Designing a minibinder against a DUF1997 domain-containing protein

This site on a DUF1997 domain-containing protein from Lactobacillales mixes oily and aromatic side chains with amides and charges of both signs. A helical binder of 65 residues has to cover the oily parts without stranding polar groups or crowding like charges together. All structures and binding outcomes here are model predictions, not experimental findings.

Target sequence: MDYFQARISRETACFFEMLKNKYEIESNSNFTQAAVISRAVEEVSAINDWEKIINDTTTVKIKTDVEITDKDLRIRVQISPQIKISIENYKYFFPQFVGTRSVTLGVTLHHIFKGALLIRENPSLVNPVVDDIDDIFANGEAKMLDLIAPINREIFKNIFSEMKNDVKNKQKVLK

Starting binder: QELSFEQIYEALRRSGLDEEMARMLAAYLVIDRAFGRAKSPEKKEKYLAQLREMREEIAEALRRQ

Each trial alters the best design so far, initially the starting binder, and is compared with it. Residues belong to the binder unless labelled as the target's.

1. Y9S + R23H changes two residues that meet target N89: Y9 rests against it, while R23 hydrogen-bonds to it and touches target Y92. The design ranks far worse and is dropped. No reliable bound arrangement emerges. Shortening both side chains may remove an anchor, though either replacement could be responsible.

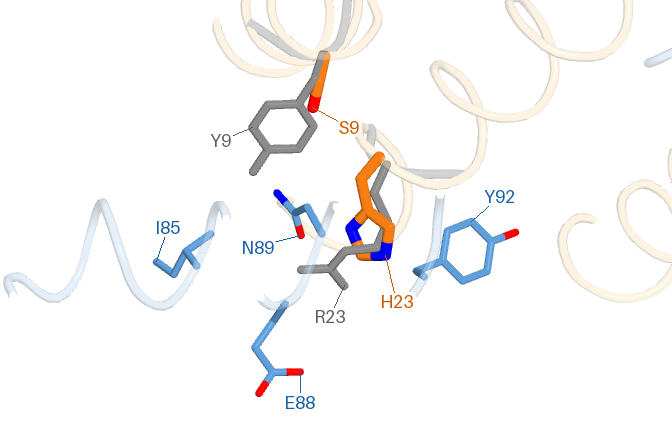
R23H and Y9S near target I85, E88, N89 and Y92, with old side chains gray, new ones orange and target residues blue. These views use one predicted model apiece and draw its polar contacts as dashes; the text follows the consensus of the predictions, so the two can differ.

2. In F5V + L17A + E19V + M54I, the old residues touch target N89, Y90 and F93 (F5), I159 (L17), I85 (E19) and Q96 (M54). The variant scores below the best design so far and is discarded. V19 and I54 keep their partners, but A17 loses contact, and V5 reaches only target F93 and F97. Losing a ring among the target's aromatics is one plausible cost.

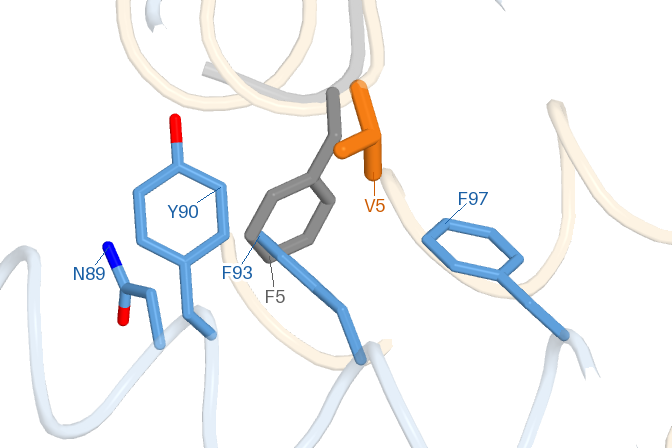
F5V with target N89, Y90, F93 and F97.

3. M24F + Y28I replaces the residues lying against target Y92 and M144, respectively. The pair ranks worse and is not kept. F24 still meets target Y92, but I28 only grazes target M144. A short, branched side chain may cover that methionine less well than a ring, although neither replacement is tested alone.

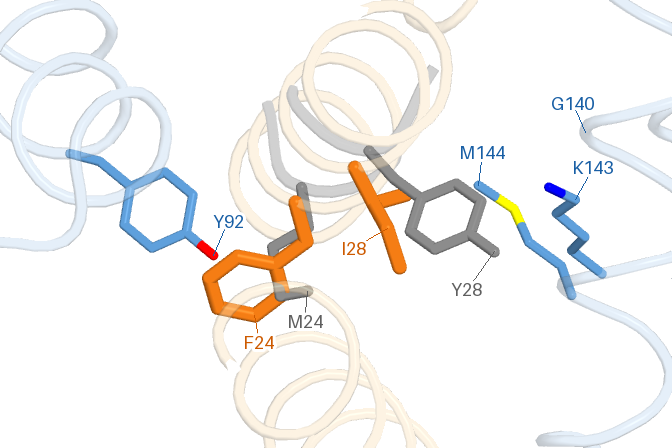
Y28I and M24F with target Y92, G140, K143 and M144.

4. R14E reverses the charge of a first-helix residue that just brushes target D166. It ranks better and becomes the best design so far. E14 forms a salt bridge with target K170. This stretch of the target is rich in lysine, so an acid probably suits it better than another positive charge.

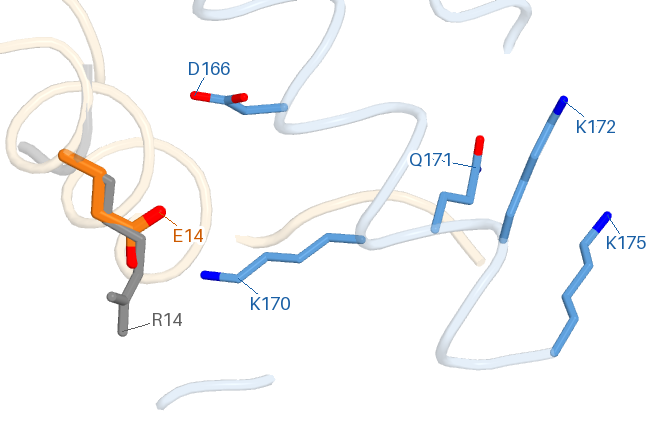
R14E with target D166, K170, Q171, K172 and K175.

5. Q50A + A59E alters the third helix, where Q50 hydrogen-bonds to target Q96 and A59 touches target L147. The result scores above the best design so far, and both replacements are carried forward. Each position keeps its neighbor, though the hydrogen bond is lost. K46 now reaches target G99, and M54 gains contact with target Y92 as E57 loses it. The helix may settle more comfortably, but the credit cannot be divided.

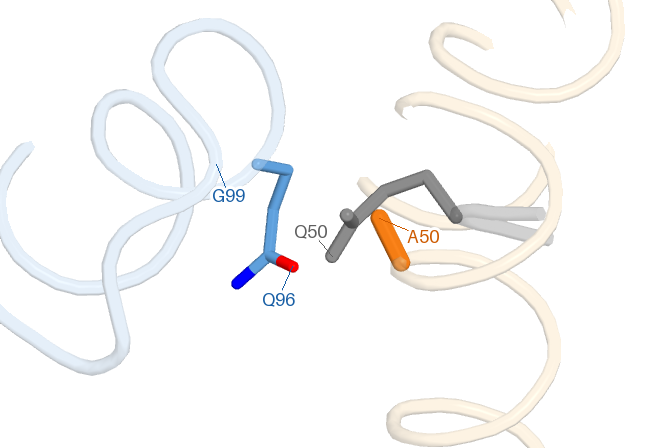
Q50A with target Q96 and G99.

6. E6L removes an acid that touches target S45 and hydrogen-bonds to target S86. This design ranks worse and is set aside. L6 meets target S45 and Y90 but cannot make the hydrogen bond. The binder moves, separating L12, E14 and L17 from target M163, K170 and I159, respectively. The polar link probably helps position the first helix.

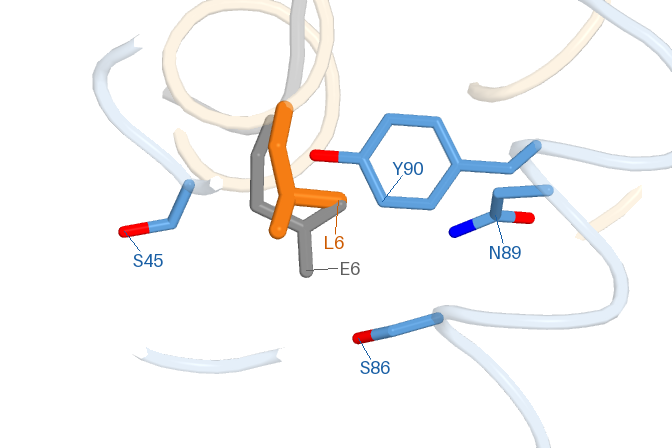
E6L with target S45, S86, N89 and Y90.

7. G36E adds an acid to the second helix, where the glycine has no lasting target contact. The ranking is about the same, and G36 stays. E36 does form a salt bridge with target K170, but that lysine already has E14 as a partner, so another may add little.

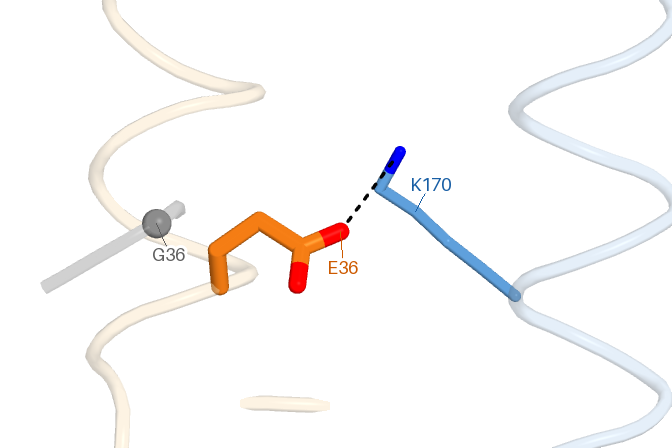
G36E with target K170.

8. Q1S + L17V + V30A + E53R spans the binder. Q1 grazes target P128 and V130, L17 touches target I159, V30 touches target F93, and E53 has no regular partner. The combination ranks better, and all four replacements are kept. R53 hydrogen-bonds to target Q96, A30 still meets target F93, and S1 and V17 make only light contacts. Elsewhere, K46 trades target G99 for a salt bridge with target E51, I31 reaches target F93, and the S4 backbone hydrogen-bonds to target N48. These new links may explain the gain, but no replacement is isolated.

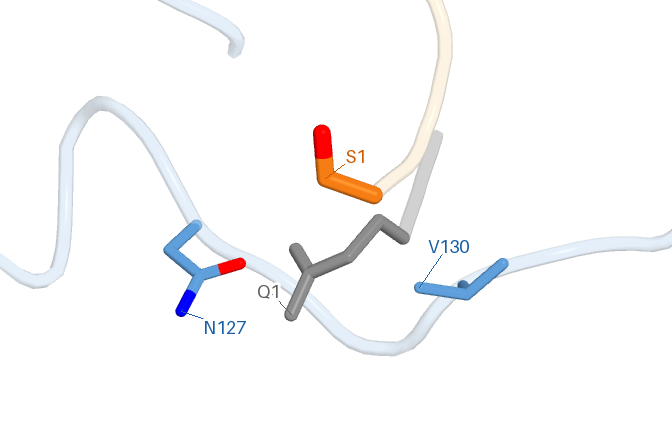
Q1S with target N127 and V130, the old binder laid onto the new pose.

9. L51Y puts a larger, aromatic side chain at a third-helix position with no consistent target contact. It scores far below the best design so far and is dropped. Y51 reaches target L147, but S4, L25 and M54 lose their links to target N48, F156 and Y92, respectively. Such scattered losses suggest that the ring disturbs how the binder's helices fit together.

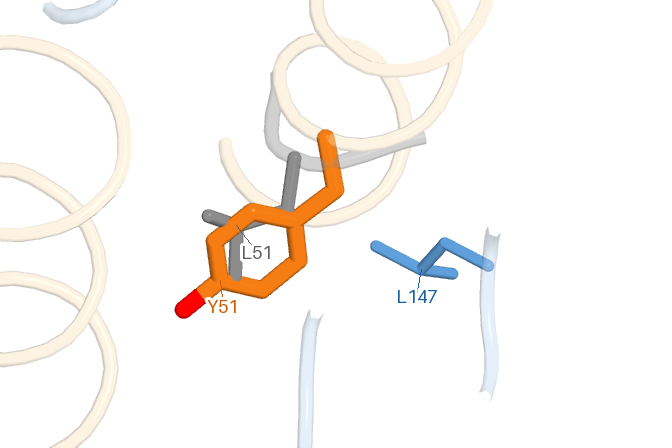
L51Y with target L147.

10. E59Y replaces an acid that now only skims target L147 and A149. The variant ranks worse, so E59 remains. The tyrosine hardly reaches target L147, and although L3 gains target F137, L25 loses target F156. The ring seems to find little to cover at this edge.

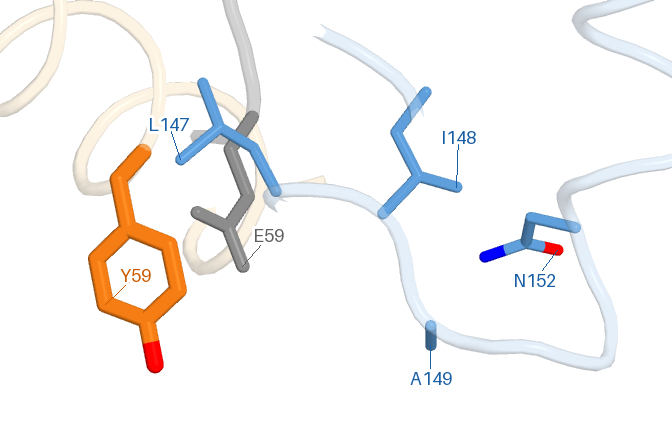
E59Y with target L147, I148, A149 and N152.

11. Y9L + E19L places leucines where Y9 touches target I85 and N89, and E19 touches target I85. The design ranks far worse and is discarded. L19 keeps its contact, but L9 meets only target N89. The S4 bond to target N48 and the K46 bridge to target E51 also vanish. Leucine may span this patch less well than a flat ring, though the lost charge could matter too.

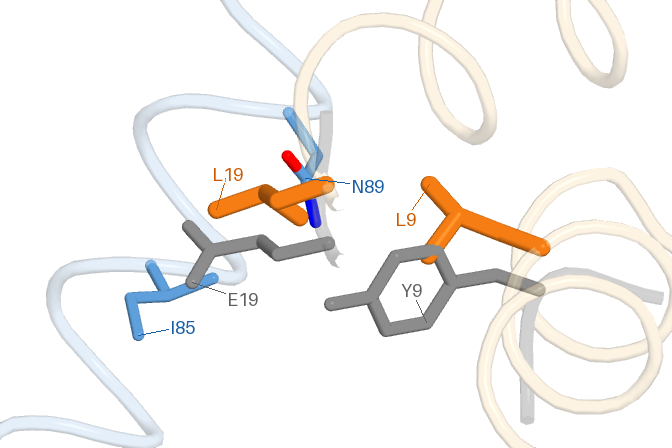
Y9L and E19L with target I85 and N89.

12. L12D + M24Y + D32L + R55L affects all three helices. L12 touches target M163, M24 target Y92, and R55 target L147, while D32 forms a salt bridge with target K143. The set scores far below the best design so far and is not kept. The binder shifts: Y24 stays on target Y92, L32 finds target G140 and F160, and L55 finds target I148 and F156. D12 lands near target D166, so repulsion and the lost salt bridge are both possible causes.

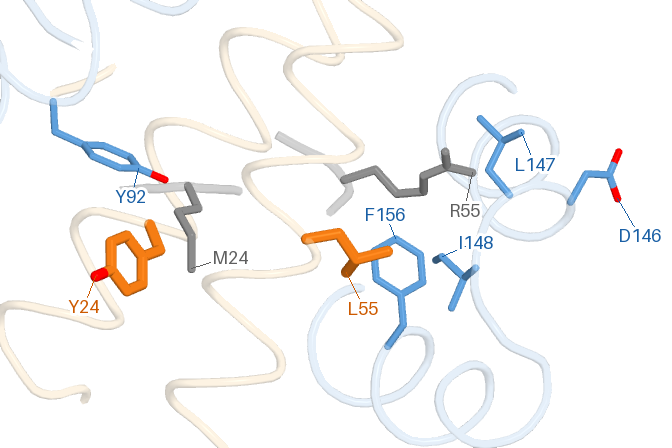
R55L and M24Y with target Y92, D146, L147, I148 and F156.

13. L3Y enlarges a residue in the binder's opening loop that rests on target I133. It ranks worse, and L3 is retained. Yet Y3 touches target V129, I133 and I136 and hydrogen-bonds to the backbone of target D131 and I133. These richer contacts do not explain the result.

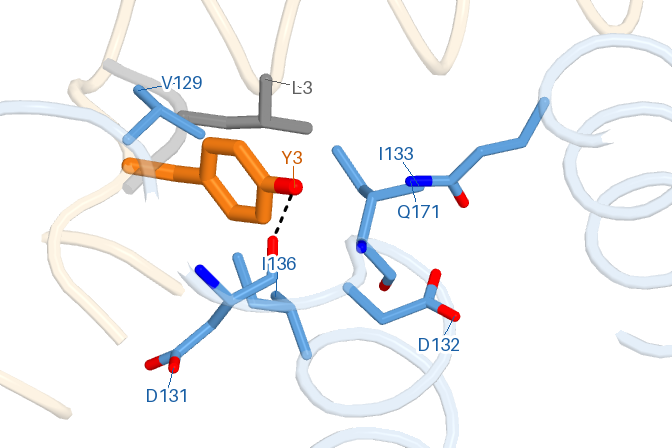
L3Y with target V129, D131, D132, I133, I136 and Q171.

14. Y9F + E19Q removes the hydroxyl from Y9, which touches target I85 and N89, and the charge from E19, which touches target I85. The design scores about level with the best design so far and is not adopted. Both positions keep their partners, and E6 gains contacts, including a hydrogen bond to target N89. Beside trials 1 and 11, this suggests that the ring at position 9 matters more than its hydroxyl, though each comparison includes another replacement.

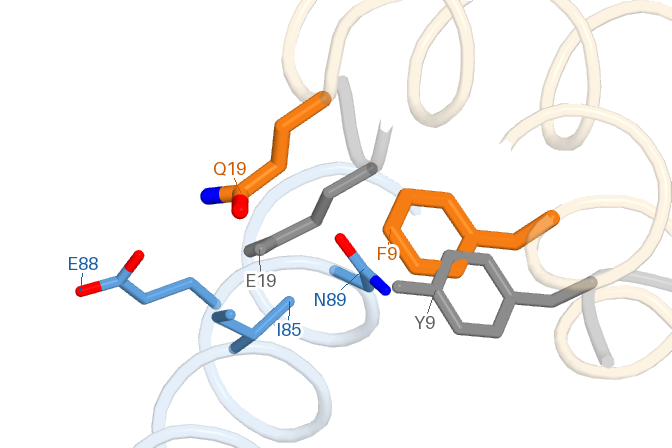
Y9F and E19Q with target I85, E88 and N89.

15. In L3F + L29I + D32Y + K46N, L3 starts against target I133 and L29 against target G140 and M144. D32 pairs with target K143, while K46 pairs with target E51 and hydrogen-bonds to the backbone of target F97. The combination ranks worse and is dropped. F3 only brushes target N48, I29 and N46 lose contact, and Y32 hydrogen-bonds to target N139. That bond probably cannot offset the lost salt bridges and oily contacts.

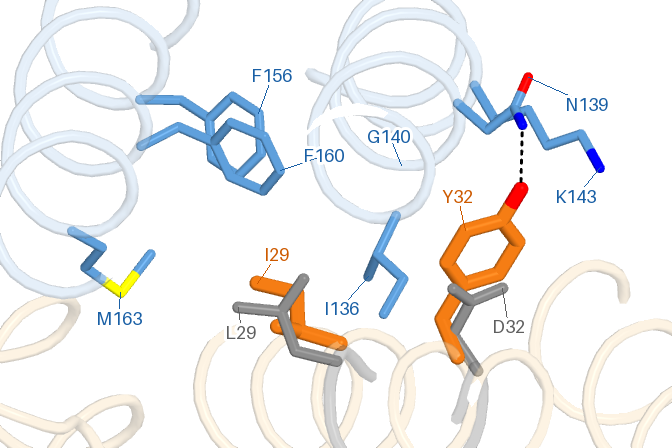
D32Y and L29I with target I136, N139, G140, K143, F156, F160 and M163.

16. Q7Y + L12I + K43Y + Q65L changes Q7, which grazes target S45 and A46; L12, which touches target M163; K43, which pairs with target E51; and Q65, which has no stable contact. The variant ranks far worse and is discarded. The binder moves, with Y7 meeting target K170 and Y43 hydrogen-bonding to the backbone of target N55. I12 keeps its partner, and L65 finds none. Neither K43's replacement nor K46 now pairs with target E51, a likely part of the cost.

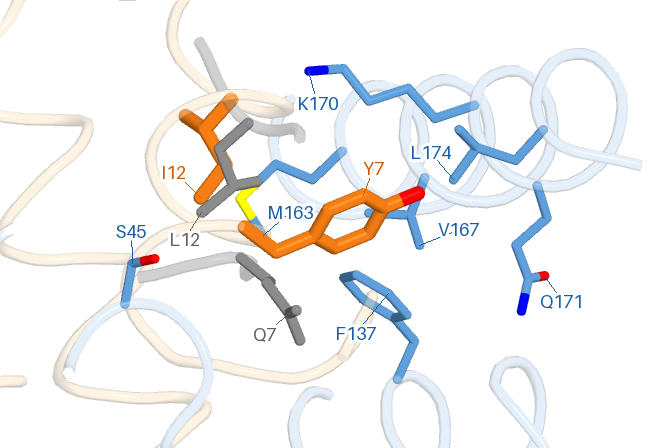
Q7Y and L12I with target S45, F137, M163, V167, K170, Q171 and L174.

The best design overall comes from trial 8 and carries Q1S + R14E + L17V + V30A + Q50A + E53R + A59E. It ranks far better than the starting binder, and its interface is predicted with confidence.

Final binder: SELSFEQIYEALRESGVDEEMARMLAAYLAIDRAFGRAKSPEKKEKYLAALRRMREEIEEALRRQ

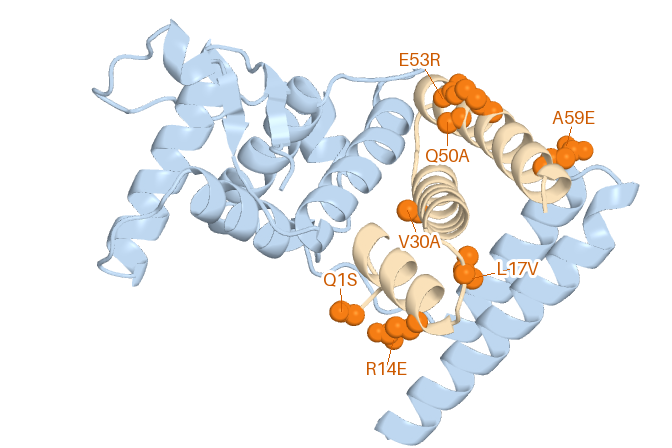
The whole final complex, with the target pale blue, the binder pale orange and side chains that differ from the start as orange spheres.

The predictions favor a binder that covers two largely oily patches. F5, M24, A27, A30 and I31 meet the target's aromatic cluster of Y90, Y92, F93 and F97, with a ring at position 9 over neighboring target I85 and N89. L12, L25, Y28 and L29 cover the patch formed by target M144, L147, F156 and M163.

Around these patches, the predictions favor matched polar groups: an acid at position 14 for target K170, another at 32 for target K143, and lysines at 43 and 46 for target E51. E6, R23 and R53 supply hydrogen bonds to target S86, N89 and Q96, respectively. Among these, only positions 6 and 14 are tested alone.

The predictions disfavor leucine at position 6 and tyrosine at 3, 51 or 59. Less certainly, they warn against giving up the rings at 5, 9 and 28, breaking the salt bridges, or placing an acid at 12 near target D166. An added contact does not reliably improve predicted binding, especially when established ones are lost elsewhere.